# Shaping a minibinder against a protostome kinase

The starting design is a helical minibinder of 90 residues, and the modelling cannot place it reliably on its target, a non-specific serine/threonine protein kinase from Protostomia. All structures and shifts in binding described here are computed, not measured.

Target sequence: MNNYEKLSVVGRGAHGICYLCRRADGEKVIVKQIPVDGMSAQEKQATLGEVKLLQMLGHPNIIGYYENFIEDSALCIVMQYAQGGTLCDMLEQRSGCLMDEERILYYFTQIVLSLHHLHSKQILHRDLKTQNILLNRARTICKLSGLLEGVL

Starting design: MSKSSEELAEEALERFKEEGRKLGIDEARALFFIGVPLLKLTDGDDDDLDDIDESDDDLDNVDGMAEALRRLIERAKARRAARRAARRRR

Folding the sequences together gives this model.
Amino acid sequence: MNNYEKLSVVGRGAHGICYLCRRADGEKVIVKQIPVDGMSAQEKQATLGEVKLLQMLGHPNIIGYYENFIEDSALCIVMQYAQGGTLCDMLEQRSGCLMDEERILYYFTQIVLSLHHLHSKQILHRDLKTQNILLNRARTICKLSGLLEGVL
Amino acid sequence: MSKSSEELAEEALERFKEEGRKLGIDEARALFFIGVPLLKLTDGDDDDLDDIDESDDDLDNVDGMAEALRRLIERAKARRAARRAARRRR
Repeated sequence: MNNYEKLSVVGRGAHGICYLCRRADGEKVIVKQIPVDGMSAQEKQATLGEVKLLQMLGHPNIIGYYENFIEDSALCIVMQYAQGGTLCDMLEQRSGCLMDEERILYYFTQIVLSLHHLHSKQILHRDLKTQNILLNRARTICKLSGLLEGVL
Repeated sequence: MSKSSEELAEEALERFKEEGRKLGIDEARALFFIGVPLLKLTDGDDDDLDDIDESDDDLDNVDGMAEALRRLIERAKARRAARRAARRRR
């Protein structure tokens, strides 16, 4: 965490705490901290292997997984911050406001392309829902998220 | 790249079928139900969502789900065309 300044807590779950952080270059990222002191050596090894697989995905429509490290008996996973919120949030906020069909189909195509990429890497997303589709600031790019929950 | 909305719709439906056949049926349904609320934004009419029952036999396979999405897309296009034609007659 020395290269990251914690700005706020953005989530708490059964597996750890998500922080919004500022990286040394000024960019905002998400850091998820997962306690590992209750894990066996075998569990730690399996978890690290699966996090490394997520780092290799590299697709414009999948949340970027940048790095991981262990600090103070916690696994820290650094990932892309999507500033536009979730697709679920957008759908609720736009109730009654029409959007161009071409743009809507482009969102759907992006989600399908992200799943195609996961399939090519033999990964199944086990929790597809609009809460796991994140958006960039302009809300023009969909980014699939929620893959860590299947690892942990 | 300047694709028409018809070309985008056909591409999305073909990709849905290709990837849906690789997914388990529950995951394919999850993808389908992401698509339905998106189509609502093109039309603003909640009646299309009410026409889809999660227990519907059409939703037991990927080809049925793709056909349901196609029907929703065609209804939205028809409603938009009717609204445009009505505005022009005034």

Each variant is built from the best design so far, called the incumbent, and compared with it.

## E27I and L41M

With E27I and L41M in the binder's second helix, predicted binding goes down. One change removes a charge and the other introduces a more flexible hydrophobic side chain. Neither design settles on the target, so contacts cannot explain the drop, and the starting design stays.

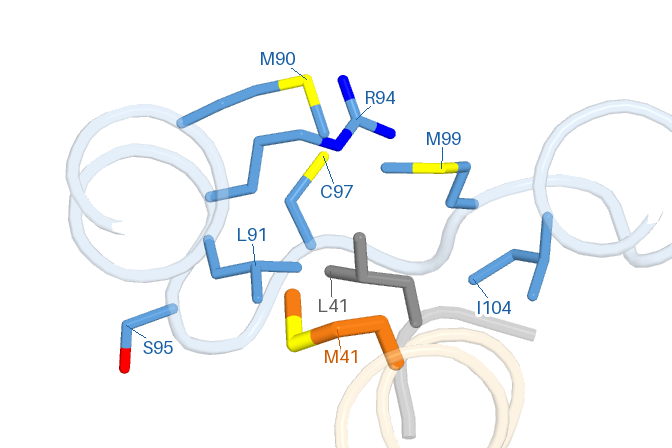
L41M near target M90, L91, R94, M99 and I104, with the old side chain gray, the new one orange and target residues blue. Throughout, dashed lines are the polar contacts of just the one model drawn; only those that persist from model to model count as bonds in the text.

## K3Y

K3Y is classed as affinity-neutral in the prediction. An aromatic ring replaces a positive charge in the binder's opening loop, but the placement remains uncertain and the change is not kept.

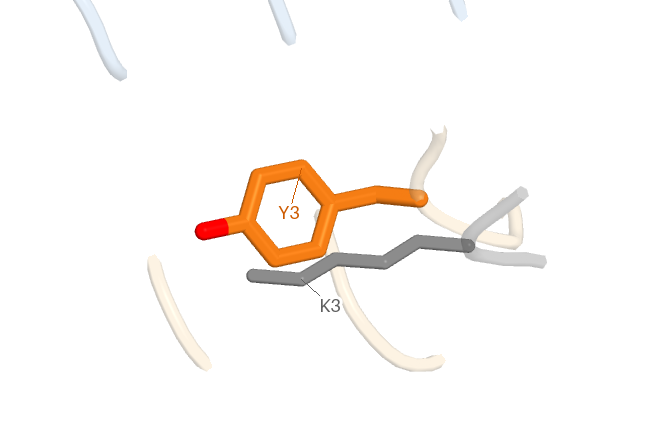
K3Y, with no target residue close enough to be drawn.

## G44P

G44P is expected to strengthen binding greatly. The binder now takes up a definite position, with P44, in the loop after its second helix, resting against target loop residues G96 and L98. Glycine leaves a backbone flexible, whereas proline restrains it and offers a small nonpolar surface, and both effects may help. This variant becomes the incumbent.

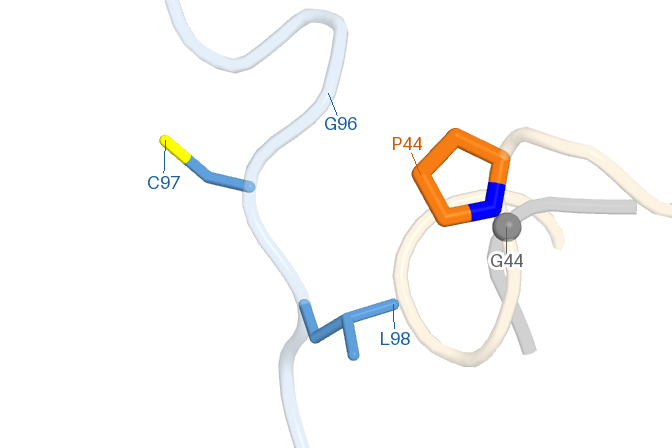
G44P beside target G96, C97 and L98.

## I34N

The predicted binding outlook for I34N is strongly negative. In the incumbent, I34 on the second helix lies against target L128, K129 and T130. With asparagine there, the binder can no longer be placed reliably. A polar amide is probably a poor substitute for branched hydrocarbon against this loop, and I34 stays.

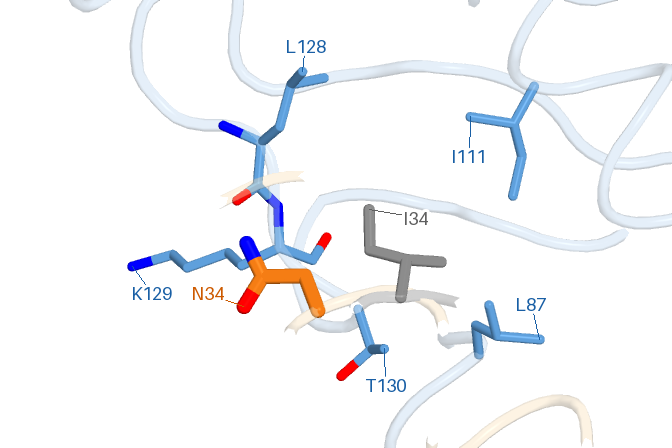
I34N laid onto the earlier design's pose, near target L128, K129 and T130.

## L23M

For the binder carrying L23M, the modelled association is favored over the incumbent's. L23, in the loop between the first two helices, sits against target H119, while M23 only brushes H119 and L115. Methionine's flexibility may suit this spot, though such light contacts do not explain the gain. The change is carried forward.

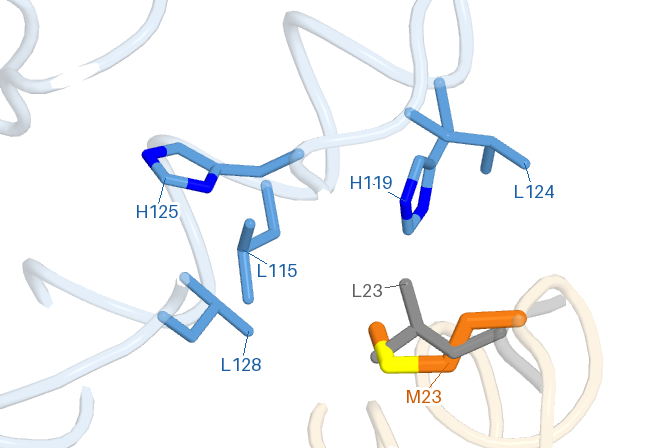
L23M near target L115 and H119.

## E27D and L38A

E27D and L38A together send predicted binding sharply down. Both are on the second helix, where E27 grazes target H125, R126 and L128, and L38 nestles against target L87, I104 and Y107. Shortening both side chains leaves the binder without a settled position. Lost hydrophobic bulk at position 38 is a plausible cause, but the effects cannot be separated. Neither change is kept.

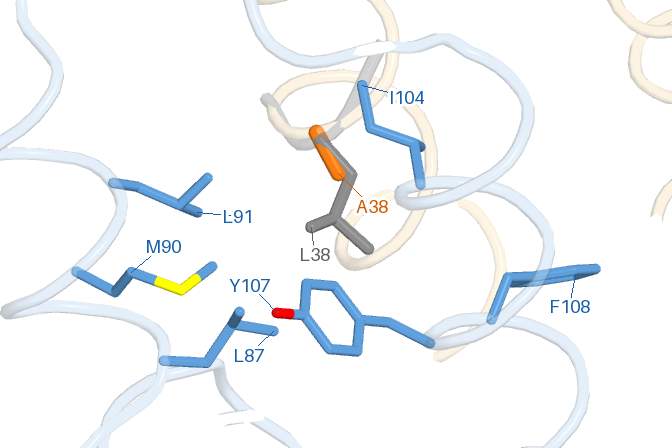
L38A among target L87, I104, Y107 and F108.

## E19N

The prediction classes E19N as affinity-reducing. E19, on the first helix, contacts target V112 and H116 and hydrogen-bonds to H116 and H119. The shorter, neutral asparagine still meets the histidines but loses those bonds and the V112 contact.

Elsewhere, binder A12, R15 and M23 gain contacts with target T109, H116 and H119 respectively, while binder F16 parts from F108 and binder K22 from H119. The new contacts apparently do not make up for the losses, and E19 stays.

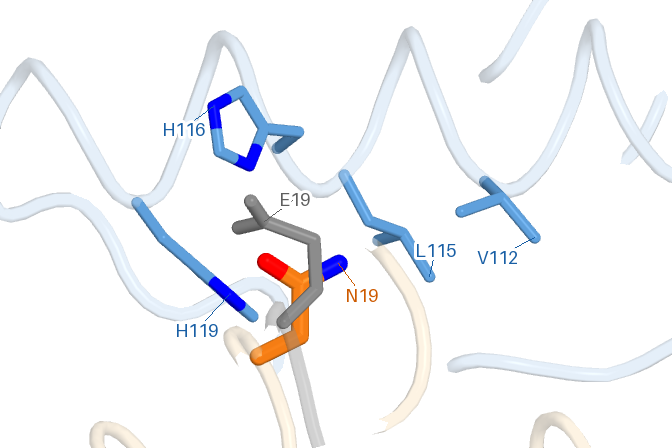
E19N near target V112, H116 and H119.

## R15L

R15L is expected to leave binding about the same. Arginine and leucine both lie against target V112 and L113 from the first helix. This suggests that the hydrocarbon part of arginine already does the job and its charge matters little. The incumbent keeps R15.

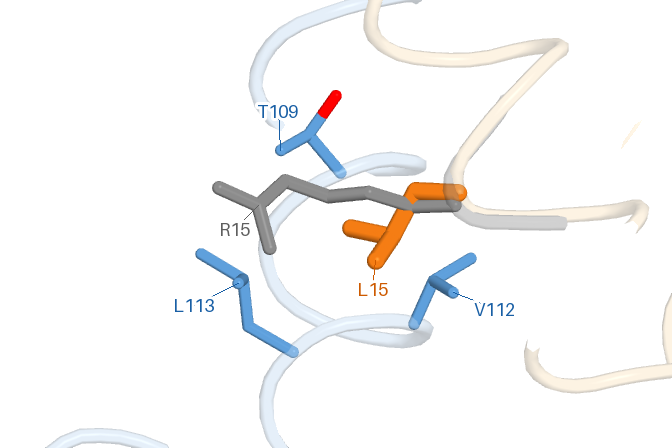
R15L beside target V112 and L113.

## L8W

For L8W, the computed binding outlook is negative. L8, early in the first helix, contacts target E102, whereas tryptophan leaves E102 for L105, Y106 and T109. The large, rigid ring may fit awkwardly despite its wider reach, so touching more of the target is no guarantee of a gain. L8 stays.

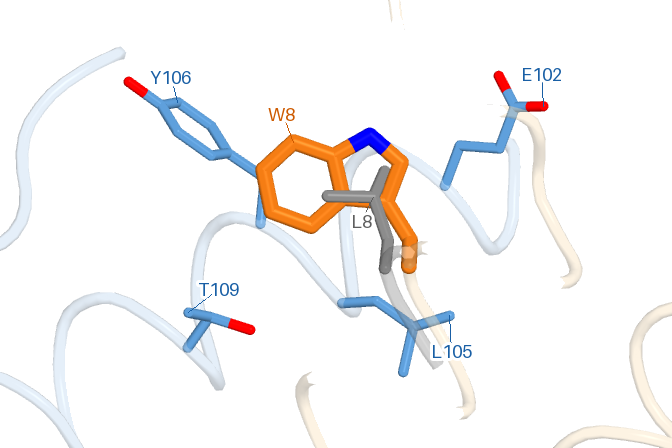
L8W near target E102, L105, Y106 and T109.

## L41F

With L41F, the predicted association is disfavored relative to the incumbent's. Binder L41 sits among target L91, R94, M99 and I104, and forms a backbone-to-backbone hydrogen bond with M99. Phenylalanine preserves all of this and adds target M90, but binder P44 loses touch with target G96. The ring may crowd the pocket and displace the neighboring loop, so the change is dropped.

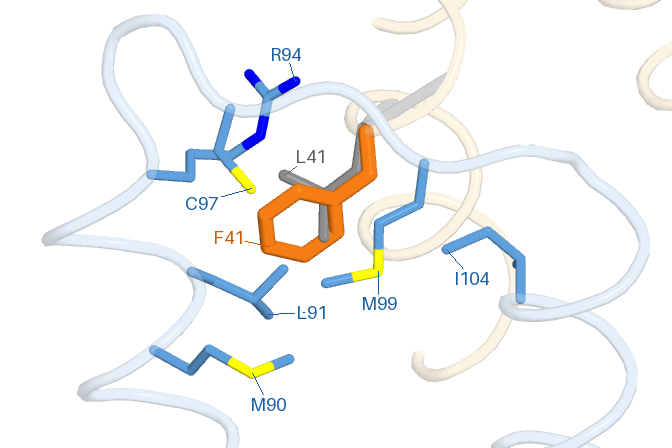
L41F among target M90, L91, R94, M99 and I104.

## G35W

G35W leaves predicted binding essentially flat. G35, on the second helix, only skims target F108, while tryptophan lies against both L105 and F108. However, binder L41 loses target I104 and binder L69 loses F108. The ring seems to trade old contacts for new ones, and it is not adopted.

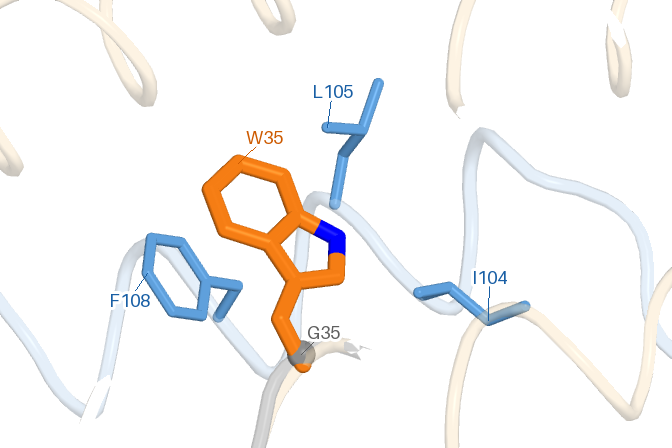
G35W near target I104, L105 and F108.

## F16L

F16L is classed as strongly affinity-reducing in the prediction. F16 reaches from the first helix to target F108, pairing aromatic rings. With leucine, the binder has no dependable placement. Hydrophobicity alone appears insufficient here, and the ring's size or flat shape probably matters. F16 stays.

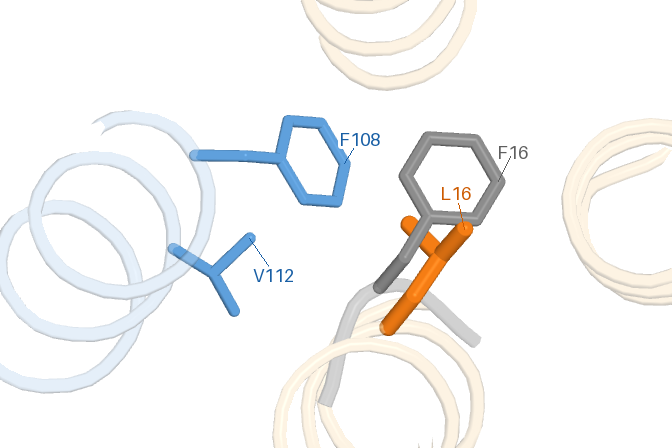
F16L near target F108 and V112.

## L8M

L8M is expected to make little difference to binding. Methionine retains leucine's contact with target E102 and also reaches L105. Unlike tryptophan, this slender side chain seems to be accommodated, but it brings no clear benefit and is not kept.

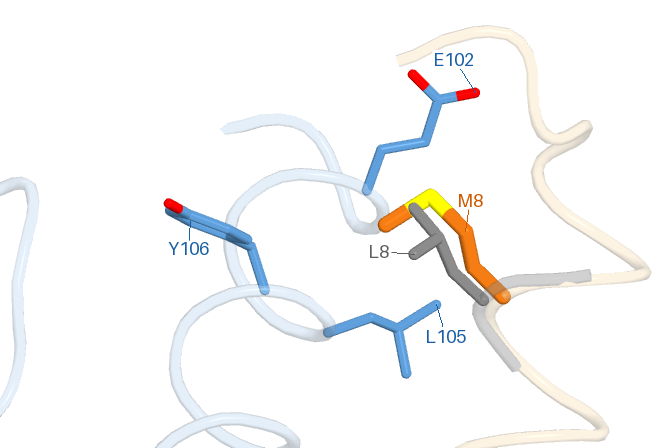
L8M near target E102, L105 and Y106.

## R80L

The modelled binding outlook for R80L is strongly negative. R80, on the fourth helix, forms a salt bridge with target E101, which leucine only grazes. Binder T42 gains contact with target I104, while binder L38 loses target L87. Removing the positive partner of an acidic residue is the likeliest cause, and R80 stays.

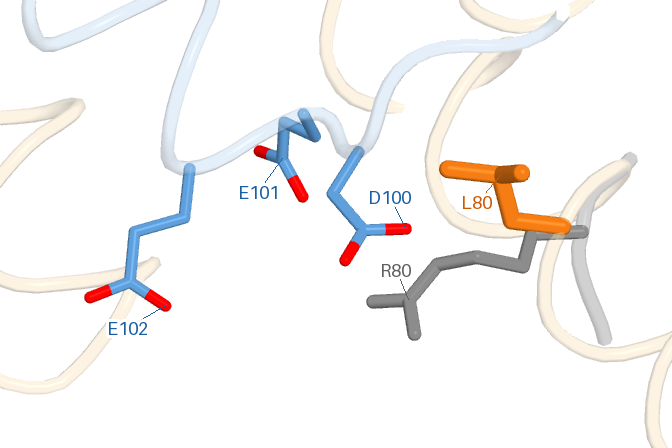
R80L near target D100, E101 and E102.

## D26E and A76S

For the binder carrying D26E and A76S, the predicted association is favored over the incumbent's. Position 26, on the second helix, has no lasting target contact either way. On the fourth helix, serine gives up alanine's faint contact with target E101.

Other residues shift: binder K77 forms a salt bridge with E101, binder L38 meets target F108 and binder T42 meets target I104, while binder L69 leaves F108. The benefit therefore looks indirect, and neither change can be credited alone. Both are kept.

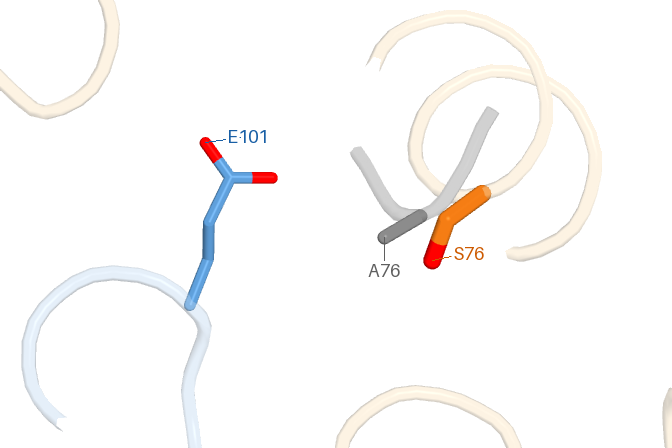
A76S near target E101.

## What this target wants

The best design combines L23M, D26E, G44P and A76S. It has a confidently modelled interface and is predicted to bind far better than the start.

Final design: MSKSSEELAEEALERFKEEGRKMGIEEARALFFIGVPLLKLTDPDDDDLDDIDESDDDLDNVDGMAEALRRLIERSKARRAARRAARRRR

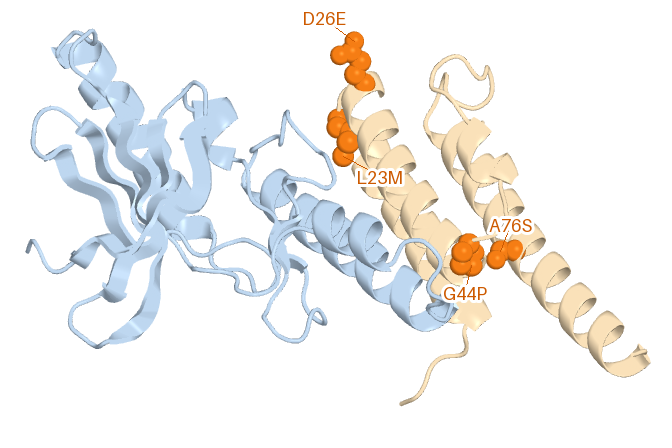
The whole final complex, with the target pale blue, the binder pale orange and side chains that differ from the start as orange spheres.

The predictions favor a hydrophobic center with well-matched side chains. The binder's aromatic F16, together with L31 and L38, meets target F108. Binder I34 covers the target loop from L128 to T130, and binder L41 fits among target L91, M99 and I104. Proline at binder position 44 sits against target G96 and L98, and methionine is preferred to leucine at position 23.

Around this center, the predictions favor polar partners: binder E19 for target H116 and H119, and the positive K77 and R80 for target E101. Binder positions 15 and 35 tolerate the substitutions tried, without gain.

The changes to avoid, by these predictions, are removing the ring at binder position 16, placing asparagine at 19 or 34, losing the charge at 80, shortening 27 and 38 together, and putting bulky aromatics at 8 or 41.